# Substitutions at a nanobody interface with a DUF4160 protein

The target is a DUF4160 domain-containing protein from Bacteroidota, and the sequence used here may be just one domain of it.

Target sequence: MPLYELIDGIKINVYSNDHLPPHIHALYNEYEAVVSITDKKVIRGLLPIPQLKKVKEIITGNEDDLLALFKALNPQIKNL

Starting nanobody: QVQLVESGGGVVQTGDSLMLSCTVSGHTVSDLDNGWFRQTPRKQREFVAAILRINGVPIYGNSVKGRFTVSRDNAKNMVYLRMNSLKPEDTAVYFCAVGAKNRVFTMRSGRWDYWGQGTQVTVSS

Computed backbone of the complex, before any changes:
Amino acid sequence: MPLYELIDGIKINVYSNDHLPPHIHALYNEYEAVVSITDKKVIRGLLPIPQLKKVKEIITGNEDDLLALFKALNPQIKNL
Amino acid sequence: QVQLVESGGGVVQTGDSLMLSCTVSGHTVSDLDNGWFRQTPRKQREFVAAILRINGVPIYGNSVKGRFTVSRDNAKNMVYLRMNSLKPEDTAVYFCAVGAKNRVFTMRSGRWDYWGQGTQVTVSS
């Protein structure tokens, strides 16, 4: 199960068998963005501005949890 | 009503191994994330380990990685913490916990829904 959290209609997913940099997938309606956990920048995709702001806040408040989860689901990535 | 009961604590020497058990009732152990936390008198509860509902993926705190192993037995509805190479710094009350349906994982103790009463582990030098 990739879902980390569902809040305000936003799904935050962390996937296995993925790659660096550490990131989450944020889904809202038809939108999807891949957002870096460490620098909070959008790697690809897009979200409406209010939802992207909320996603960045969620990442900032849960960074340690998200990094630990990303590493656990992607054990093939060493030195993470 | 979910209930968690820890057992297996005790007094051991530095370098010893110990296995803690958490008996889960009122809920199927694999339906939620299971975690272990520990607390000393002057500190907040520290995340030790978790085993995720998805495929039993384990997560470890930095201070215990490589020494501790979390596991579960779905048939017995139990969660375990195997603690190897114990150090005096591991002395604490150990708690098992069950996480929330709407979140896979957190190291933040305040976001875990159900807790056992704790079991004391004391590691002498």

The site has two parts: a helical stretch from target Gly61 to Leu73, and a region of loop and strand comprising Met1 to Glu5 and Val14. The starting binder meets it mainly through its CDR2 and CDR3 loops. Numbering is sequential along each chain and follows no antibody scheme.

All structures and changes in binding described here are computed, not measured. Each variant is compared with the working design, the best one so far.

## 1. V57S+R103K+F105W

In the binder's CDR2, Val57 rests against target Ala72 and Leu73. In CDR3, Arg103 grazes target Tyr4, and Phe105 lies against Asp65 and Leu69. Predicted binding is weaker, so the starting design stays. No reliable pose emerges, and the loss cannot be assigned to one substitution.

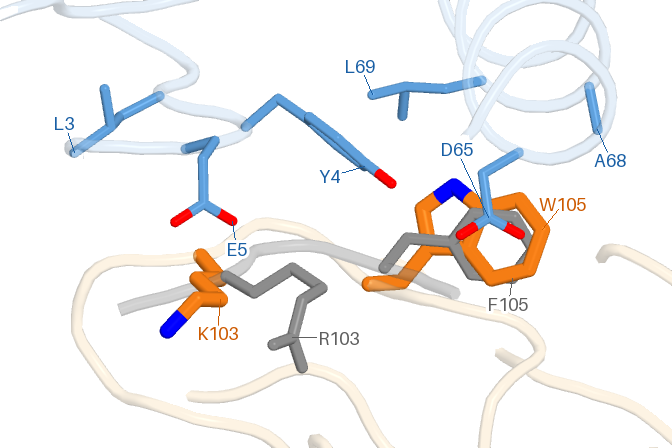
F105W and R103K are shown near target Tyr4, Asp65 and Leu69, with old side chains gray, new ones orange and target residues blue. The close-ups each come from a single predicted structure, whose polar contacts are dashed; the text follows the consensus of the predictions, so the two can differ.

## 2. R53Q

Binder Arg53, in CDR2, only brushes target Met1. Predicted affinity is essentially unchanged, and arginine stays. Glutamine makes no lasting contact, which suggests that this position contributes little.

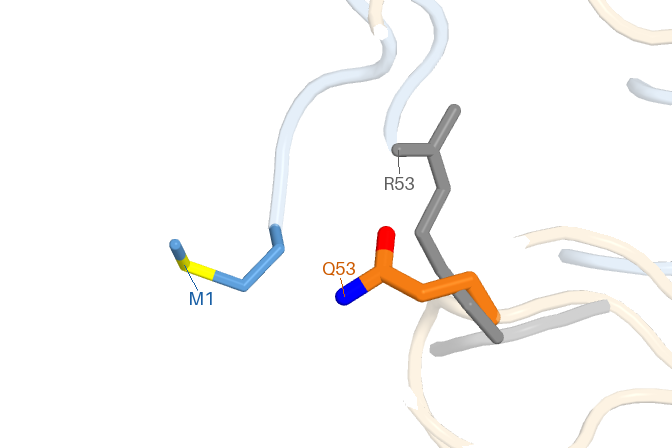
R53Q is shown beside target Met1.

## 3. R103E+F105V+R108K

Binder Arg103 and Phe105, next to target Tyr4 and Leu69 respectively, change together with Arg108, which hydrogen-bonds to target Asn62 and the Gly61 backbone. The variant ranks worse and is dropped. Its placement is uncertain, but an acid near target Glu5 or a smaller side chain against Leu69 could be costly.

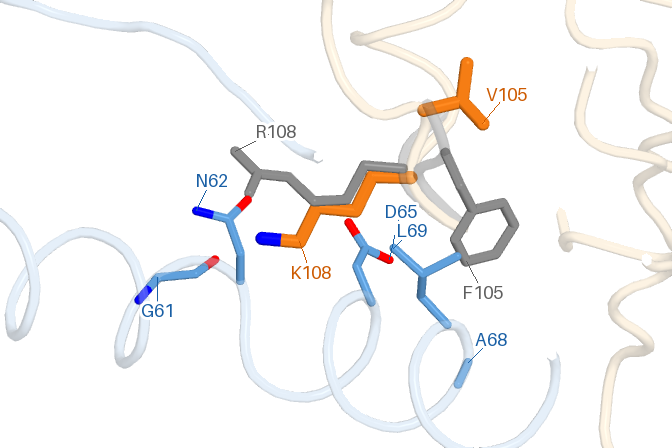
R108K and F105V are laid onto the earlier pose, near target Gly61, Asn62 and Leu69.

## 4. I54L+F105R+M107Q

Binder Ile54 skims target Met1 and Pro2, while Phe105 meets Asp65 and Leu69. Binder Met107 lies against target Asp64, Asp65 and Ala68, with a backbone hydrogen bond to Asp65. The combination comes out behind in the prediction and is set aside. There is no dependable pose, though making two hydrophobic contact residues polar is a plausible cause.

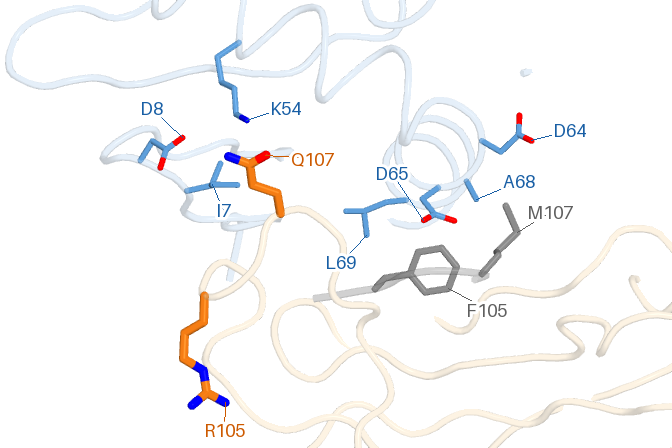
F105R and M107Q are laid onto the earlier pose, near target Asp64, Asp65, Ala68 and Leu69.

## 5. R108K

Binder Arg108, with its hydrogen bonds to target Gly61 and Asn62, now changes alone. Predicted affinity increases, and Lys108 enters the working design.

Lysine keeps both bonds and the positive charge, so the contacts do not explain the gain. Perhaps its compact amino group fits better than the broad guanidinium. The loss in variant 3 therefore probably came from the accompanying substitutions.

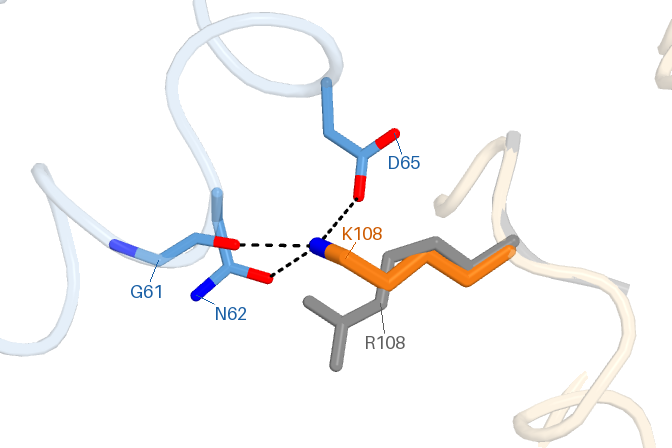
R108K is shown with target Gly61, Asn62 and Asp65.

## 6. T106R

Thr106, in the binder's CDR3, hydrogen-bonds to target Asp65. With arginine, predicted binding is much weaker, and threonine stays. The variant cannot be placed reliably. Arginine can pair with aspartate in principle, but here it probably lacks the room.

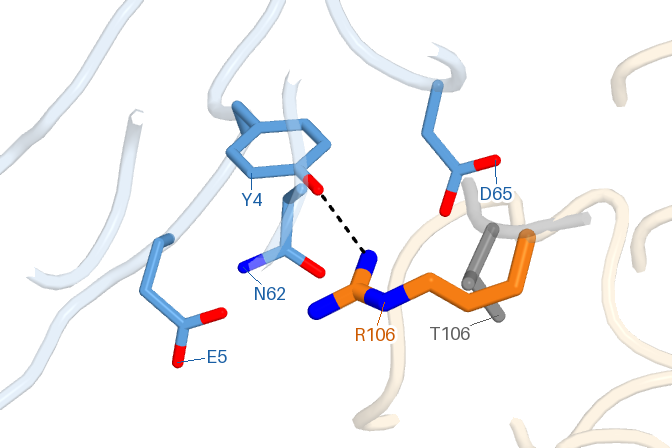
T106R is shown among target Tyr4, Glu5, Asn62 and Asp65.

## 7. L52Y

Binder Leu52, in CDR2, makes glancing contact with target Leu69. The variant ranks far worse and is discarded. No trustworthy pose shows why, although a rigid aromatic ring may crowd the interface. Light contact evidently does not make a position free to vary.

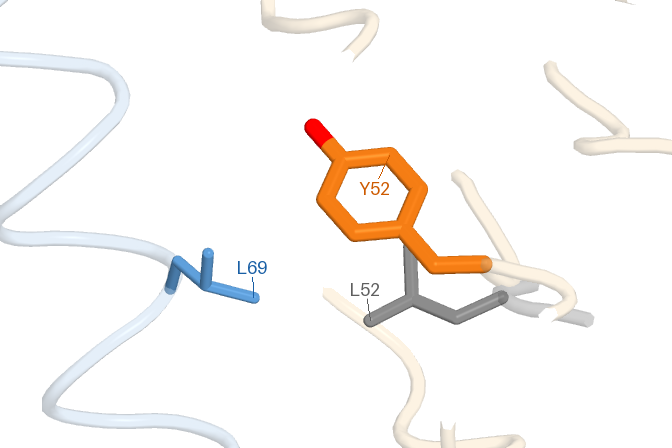
L52Y is laid onto the earlier pose beside target Leu69.

## 8. V104L

In the working design, CDR3 residue Val104 only just reaches target Leu3 and Tyr4. Predicted affinity is higher, and Leu104 is carried forward with Lys108.

Leucine nestles against target Leu3, Tyr4, Glu5 and Leu69, while binder Ile59 gains contact with target Ala68. One extra carbon appears to let this side chain fill the space between the two parts of the site.

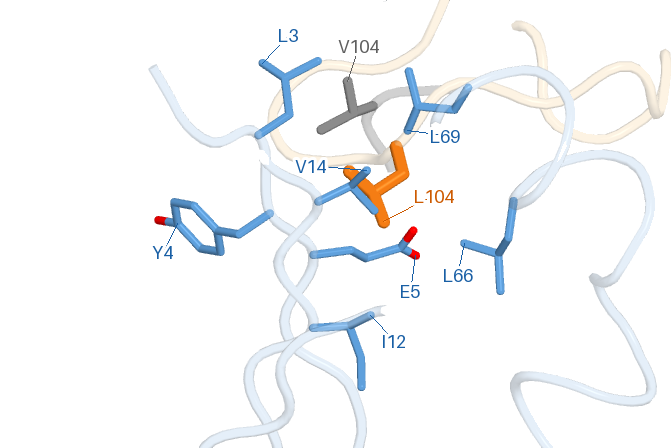
V104L is shown among target Leu3, Tyr4, Glu5 and Leu69.

## 9. R103Y+M107W+K108R

Binder Arg103 brushes target Tyr4 and Glu5, Met107 contacts target Asp64 and Asp65, and Lys108 bonds to target Gly61 and Asn62. Predicted affinity decreases sharply, and none of the substitutions is kept. No reliable pose results. Restoring Arg108 undoes an earlier gain, and the two aromatic rings may add crowding, but their effects cannot be separated.

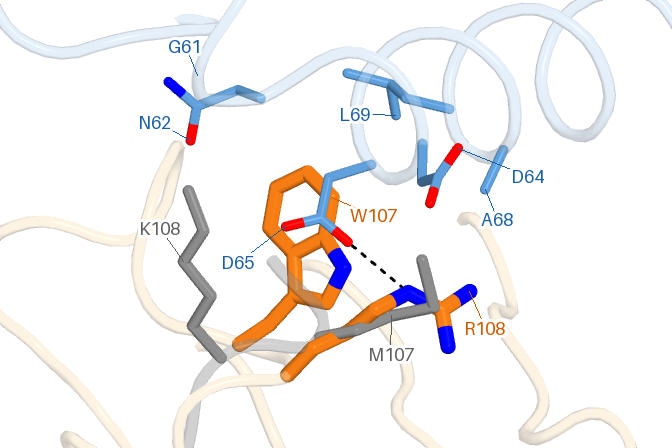
K108R and M107W are shown near target Gly61, Asn62, Asp64 and Asp65.

## 10. N102G

Binder Asn102, in CDR3, has no persistent contact with the target. The glycine variant ranks worse, so asparagine remains. Gly102 grazes target Glu5, but binder Ile59 loses target Ala68, and Lys108 loses its bond to target Asn62. Glycine's flexibility may unsettle the loop and shift how the binder sits.

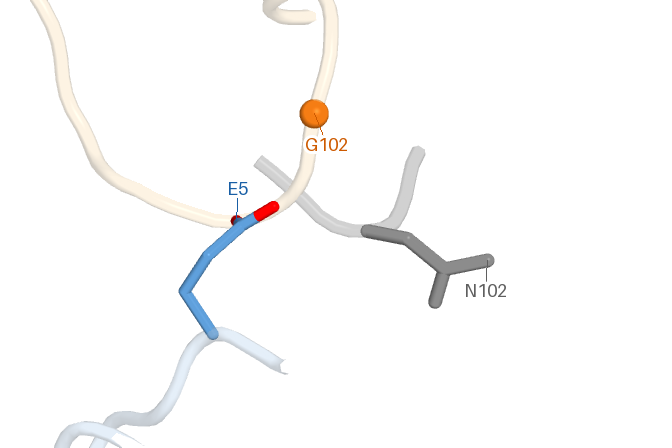
N102G is shown near target Glu5, with the old binder laid onto the new pose.

## 11. V57A+P58T+T106S

Binder Val57 rests on target Ala72, which Pro58 also brushes, and Thr106 hydrogen-bonds to target Asp65. This variant comes out ahead in the prediction, and all three substitutions join the working design.

Each new residue keeps its predecessor's contact, and binder Ile54 now lies against target Leu73. Smaller side chains or a freer backbone may allow a closer fit, but no single substitution can take the credit.

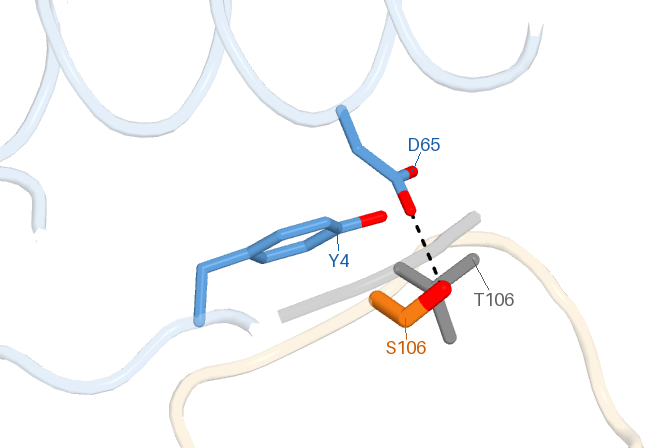
T106S is shown with target Tyr4 and Asp65.

## 12. S106Y

Binder Ser106 now holds the hydrogen bond to target Asp65. Predicted affinity is much lower with tyrosine, and serine stays.

Tyr106 presses against target Leu3 and Leu69 and bonds to Asp65 through its backbone. Binder framework residue Lys65 also moves away from the like charge of target Lys71. These apparent benefits do not explain the loss, but together with T106R the result suggests that position 106 needs a small side chain.

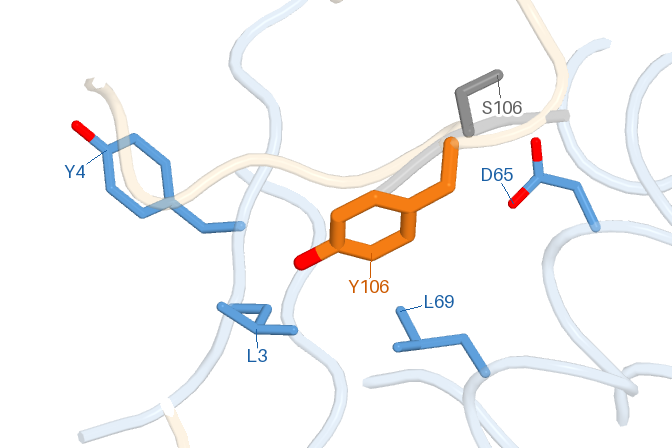
S106Y is shown among target Leu3, Tyr4, Asp65 and Leu69.

## 13. L52M

Binder Leu52 now lightly touches target Leu69, Ala72 and Leu73. Methionine gives weaker predicted binding and is not adopted. It sits more firmly on target Leu69, and binder Lys65 again parts from target Lys71, so the contacts offer no clear cause. Since tyrosine also loses here, leucine's branched shape may matter.

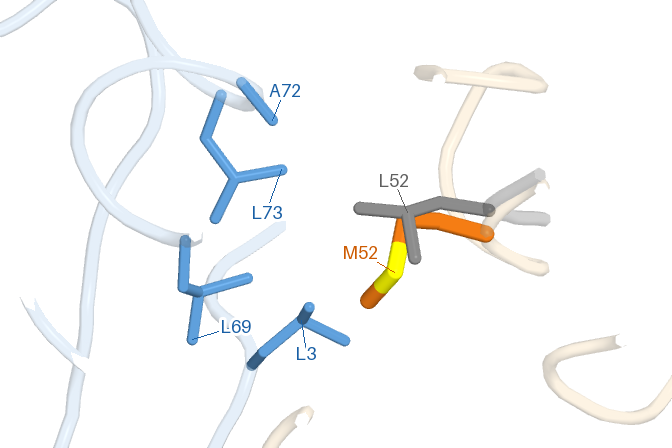
L52M is shown with target Leu3, Leu69, Ala72 and Leu73.

## 14. L104I+F105L+K108N

Binder Leu104 contacts target Pro2, Leu3, Tyr4 and Leu69 and shares a backbone-to-backbone hydrogen bond with Leu3. Phe105 rests on target Leu69, and Lys108 bonds to target Gly61 and Asn62. The variant falls far behind in the prediction and is dropped.

Ile104 keeps leucine's contacts and adds target Leu73, and binder Met107 gains target Ala68. However, Leu105 only skims target Tyr4 and Leu69, and Asn108 holds no stable contact. These two losses are the likelier causes, though neither is isolated.

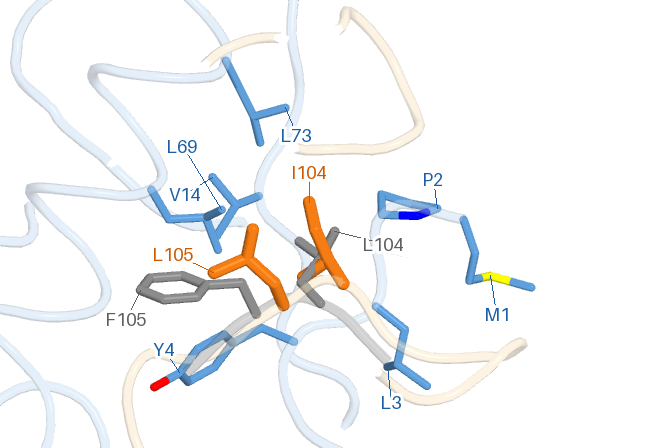
L104I and F105L are shown among target Pro2, Leu3, Tyr4, Leu69 and Leu73.

## 15. R111Y

Arg111, in the binder's CDR3, lies against target Tyr4, hydrogen-bonds to its backbone and forms a salt bridge with Glu5. Predicted affinity decreases, so arginine is retained. Tyr111 merely grazes target Asn62. A new salt bridge from binder Lys108 to target Asp65 apparently cannot make up for the lost hold on the strand.

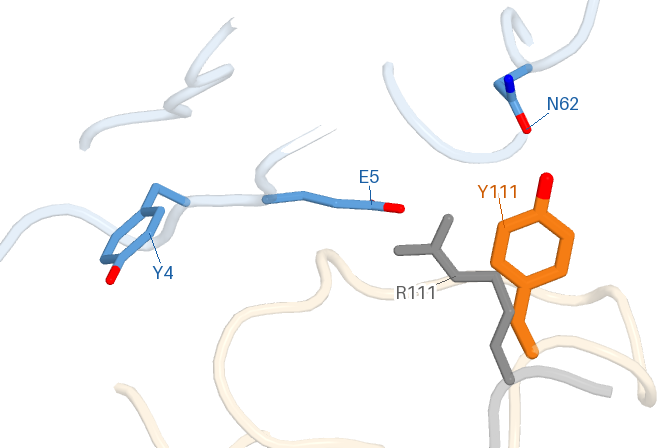
R111Y is shown with target Tyr4, Glu5 and Asn62.

## 16. R111I

The same arginine, engaged with target Tyr4 and Glu5, becomes isoleucine. This variant ranks far worse and is rejected. Ile111 makes no consistent target contact. Both replacements point to a need for reach, positive charge and hydrogen-bond donors here.

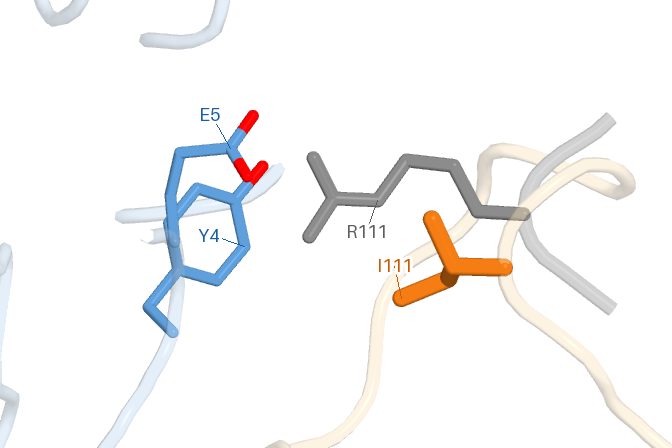
R111I is shown beside target Tyr4 and Glu5.

## 17. R103K

Binder Arg103 lightly contacts target Met1, Leu3, Tyr4 and Glu5. Predicted binding is about the same, and the working design stands. Lysine settles against target Glu5, apparently trading one modest interaction for another.

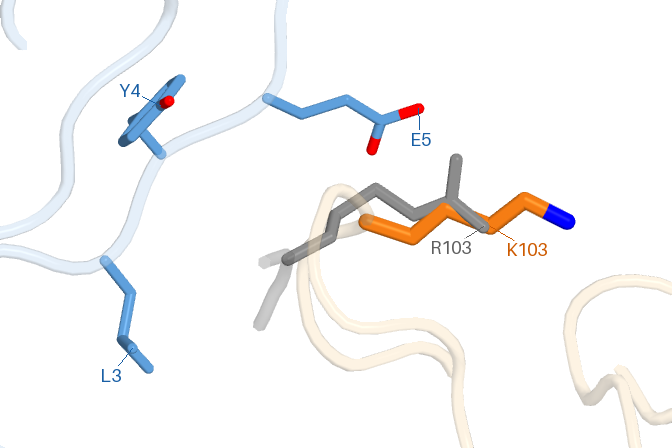
R103K is shown with target Leu3, Tyr4 and Glu5.

## 18. R103H

Binder Arg103, loosely touching the target's N-terminal segment, next becomes histidine. The two designs rank about level, and arginine stays. His103 brushes target Met1, Leu3 and Tyr4. Because histidine is mostly neutral, a positive charge seems unnecessary here.

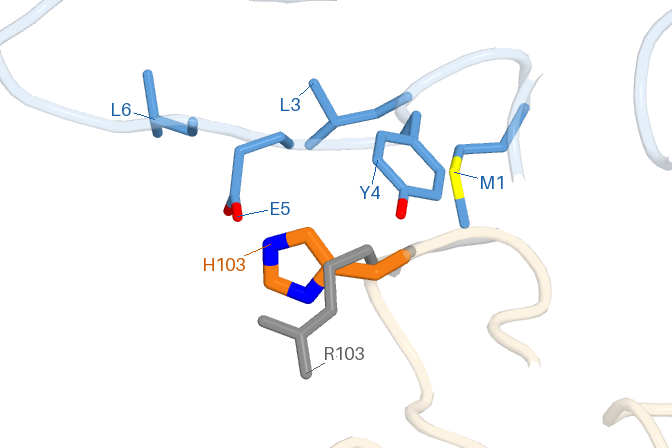
R103H is shown near target Met1, Leu3, Tyr4 and Glu5.

## 19. R103W

Tryptophan replaces binder Arg103 and its light contacts with the same segment. Predicted affinity is lower, and the substitution is not kept. Trp103 lies across target Leu3, Tyr4, Glu5 and Leu6, but binder Met107 loses target Asp64. The large ring may gain contact on the strand at the expense of the loop's fit on the helix.

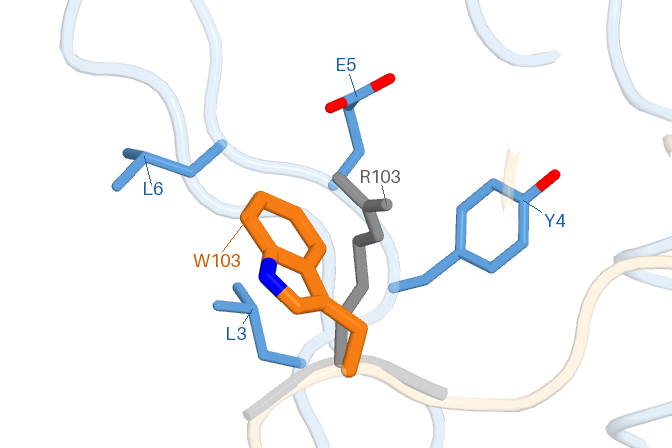
R103W is shown with target Leu3, Tyr4, Glu5 and Leu6.

## The final design and what the target wants

The best design is variant 11, which carries V57A+P58T+V104L+T106S+R108K relative to the start. Its predicted affinity is far higher than that of the starting nanobody, and its interface is modelled with moderate confidence.

Final nanobody: QVQLVESGGGVVQTGDSLMLSCTVSGHTVSDLDNGWFRQTPRKQREFVAAILRINGATIYGNSVKGRFTVSRDNAKNMVYLRMNSLKPEDTAVYFCAVGAKNRLFSMKSGRWDYWGQGTQVTVSS

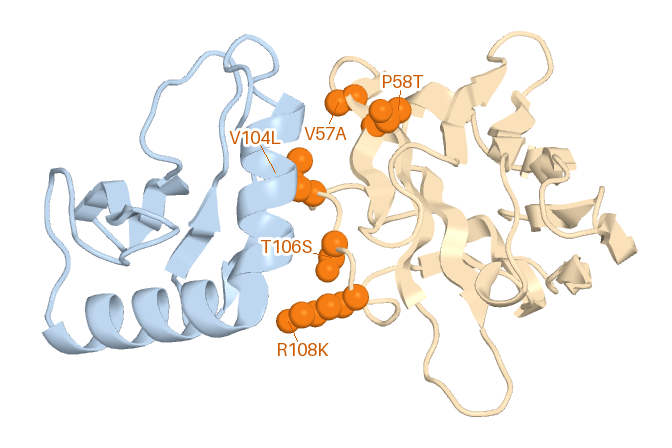
The whole final complex is shown with the target pale blue, the binder pale orange and the side chains that differ from the start as orange spheres.

The predictions favor a CDR3 that spans both parts of the site. At its centre they favor hydrophobic side chains: Leu104 between the target's N-terminal segment and Leu69, and Phe105 on Leu69. Binder position 106 suits a small hydroxyl-bearing residue that bonds to target Asp65, beside Met107 on target Asp64 and Asp65. The case for Phe105 and Met107 is less direct, since they change only in combinations.

On either side, the predictions favor particular basic residues: lysine at 108 for target Gly61 and Asn62, and arginine at 111 for target Tyr4 and Glu5. CDR2 adds aliphatic contacts, with Ile54, Ala57 and Ile59 covering target Ala68, Ala72 and Leu73. Binder position 53 tolerates glutamine, and 103 tolerates lysine or histidine.

The predictions disfavor bulky residues at binder position 106, tyrosine or methionine at 52, glycine at 102, tryptophan at 103 and the loss of Arg111. Overall, they favor modest adjustments of size that preserve the polar contacts, and added contact alone does not ensure stronger predicted binding.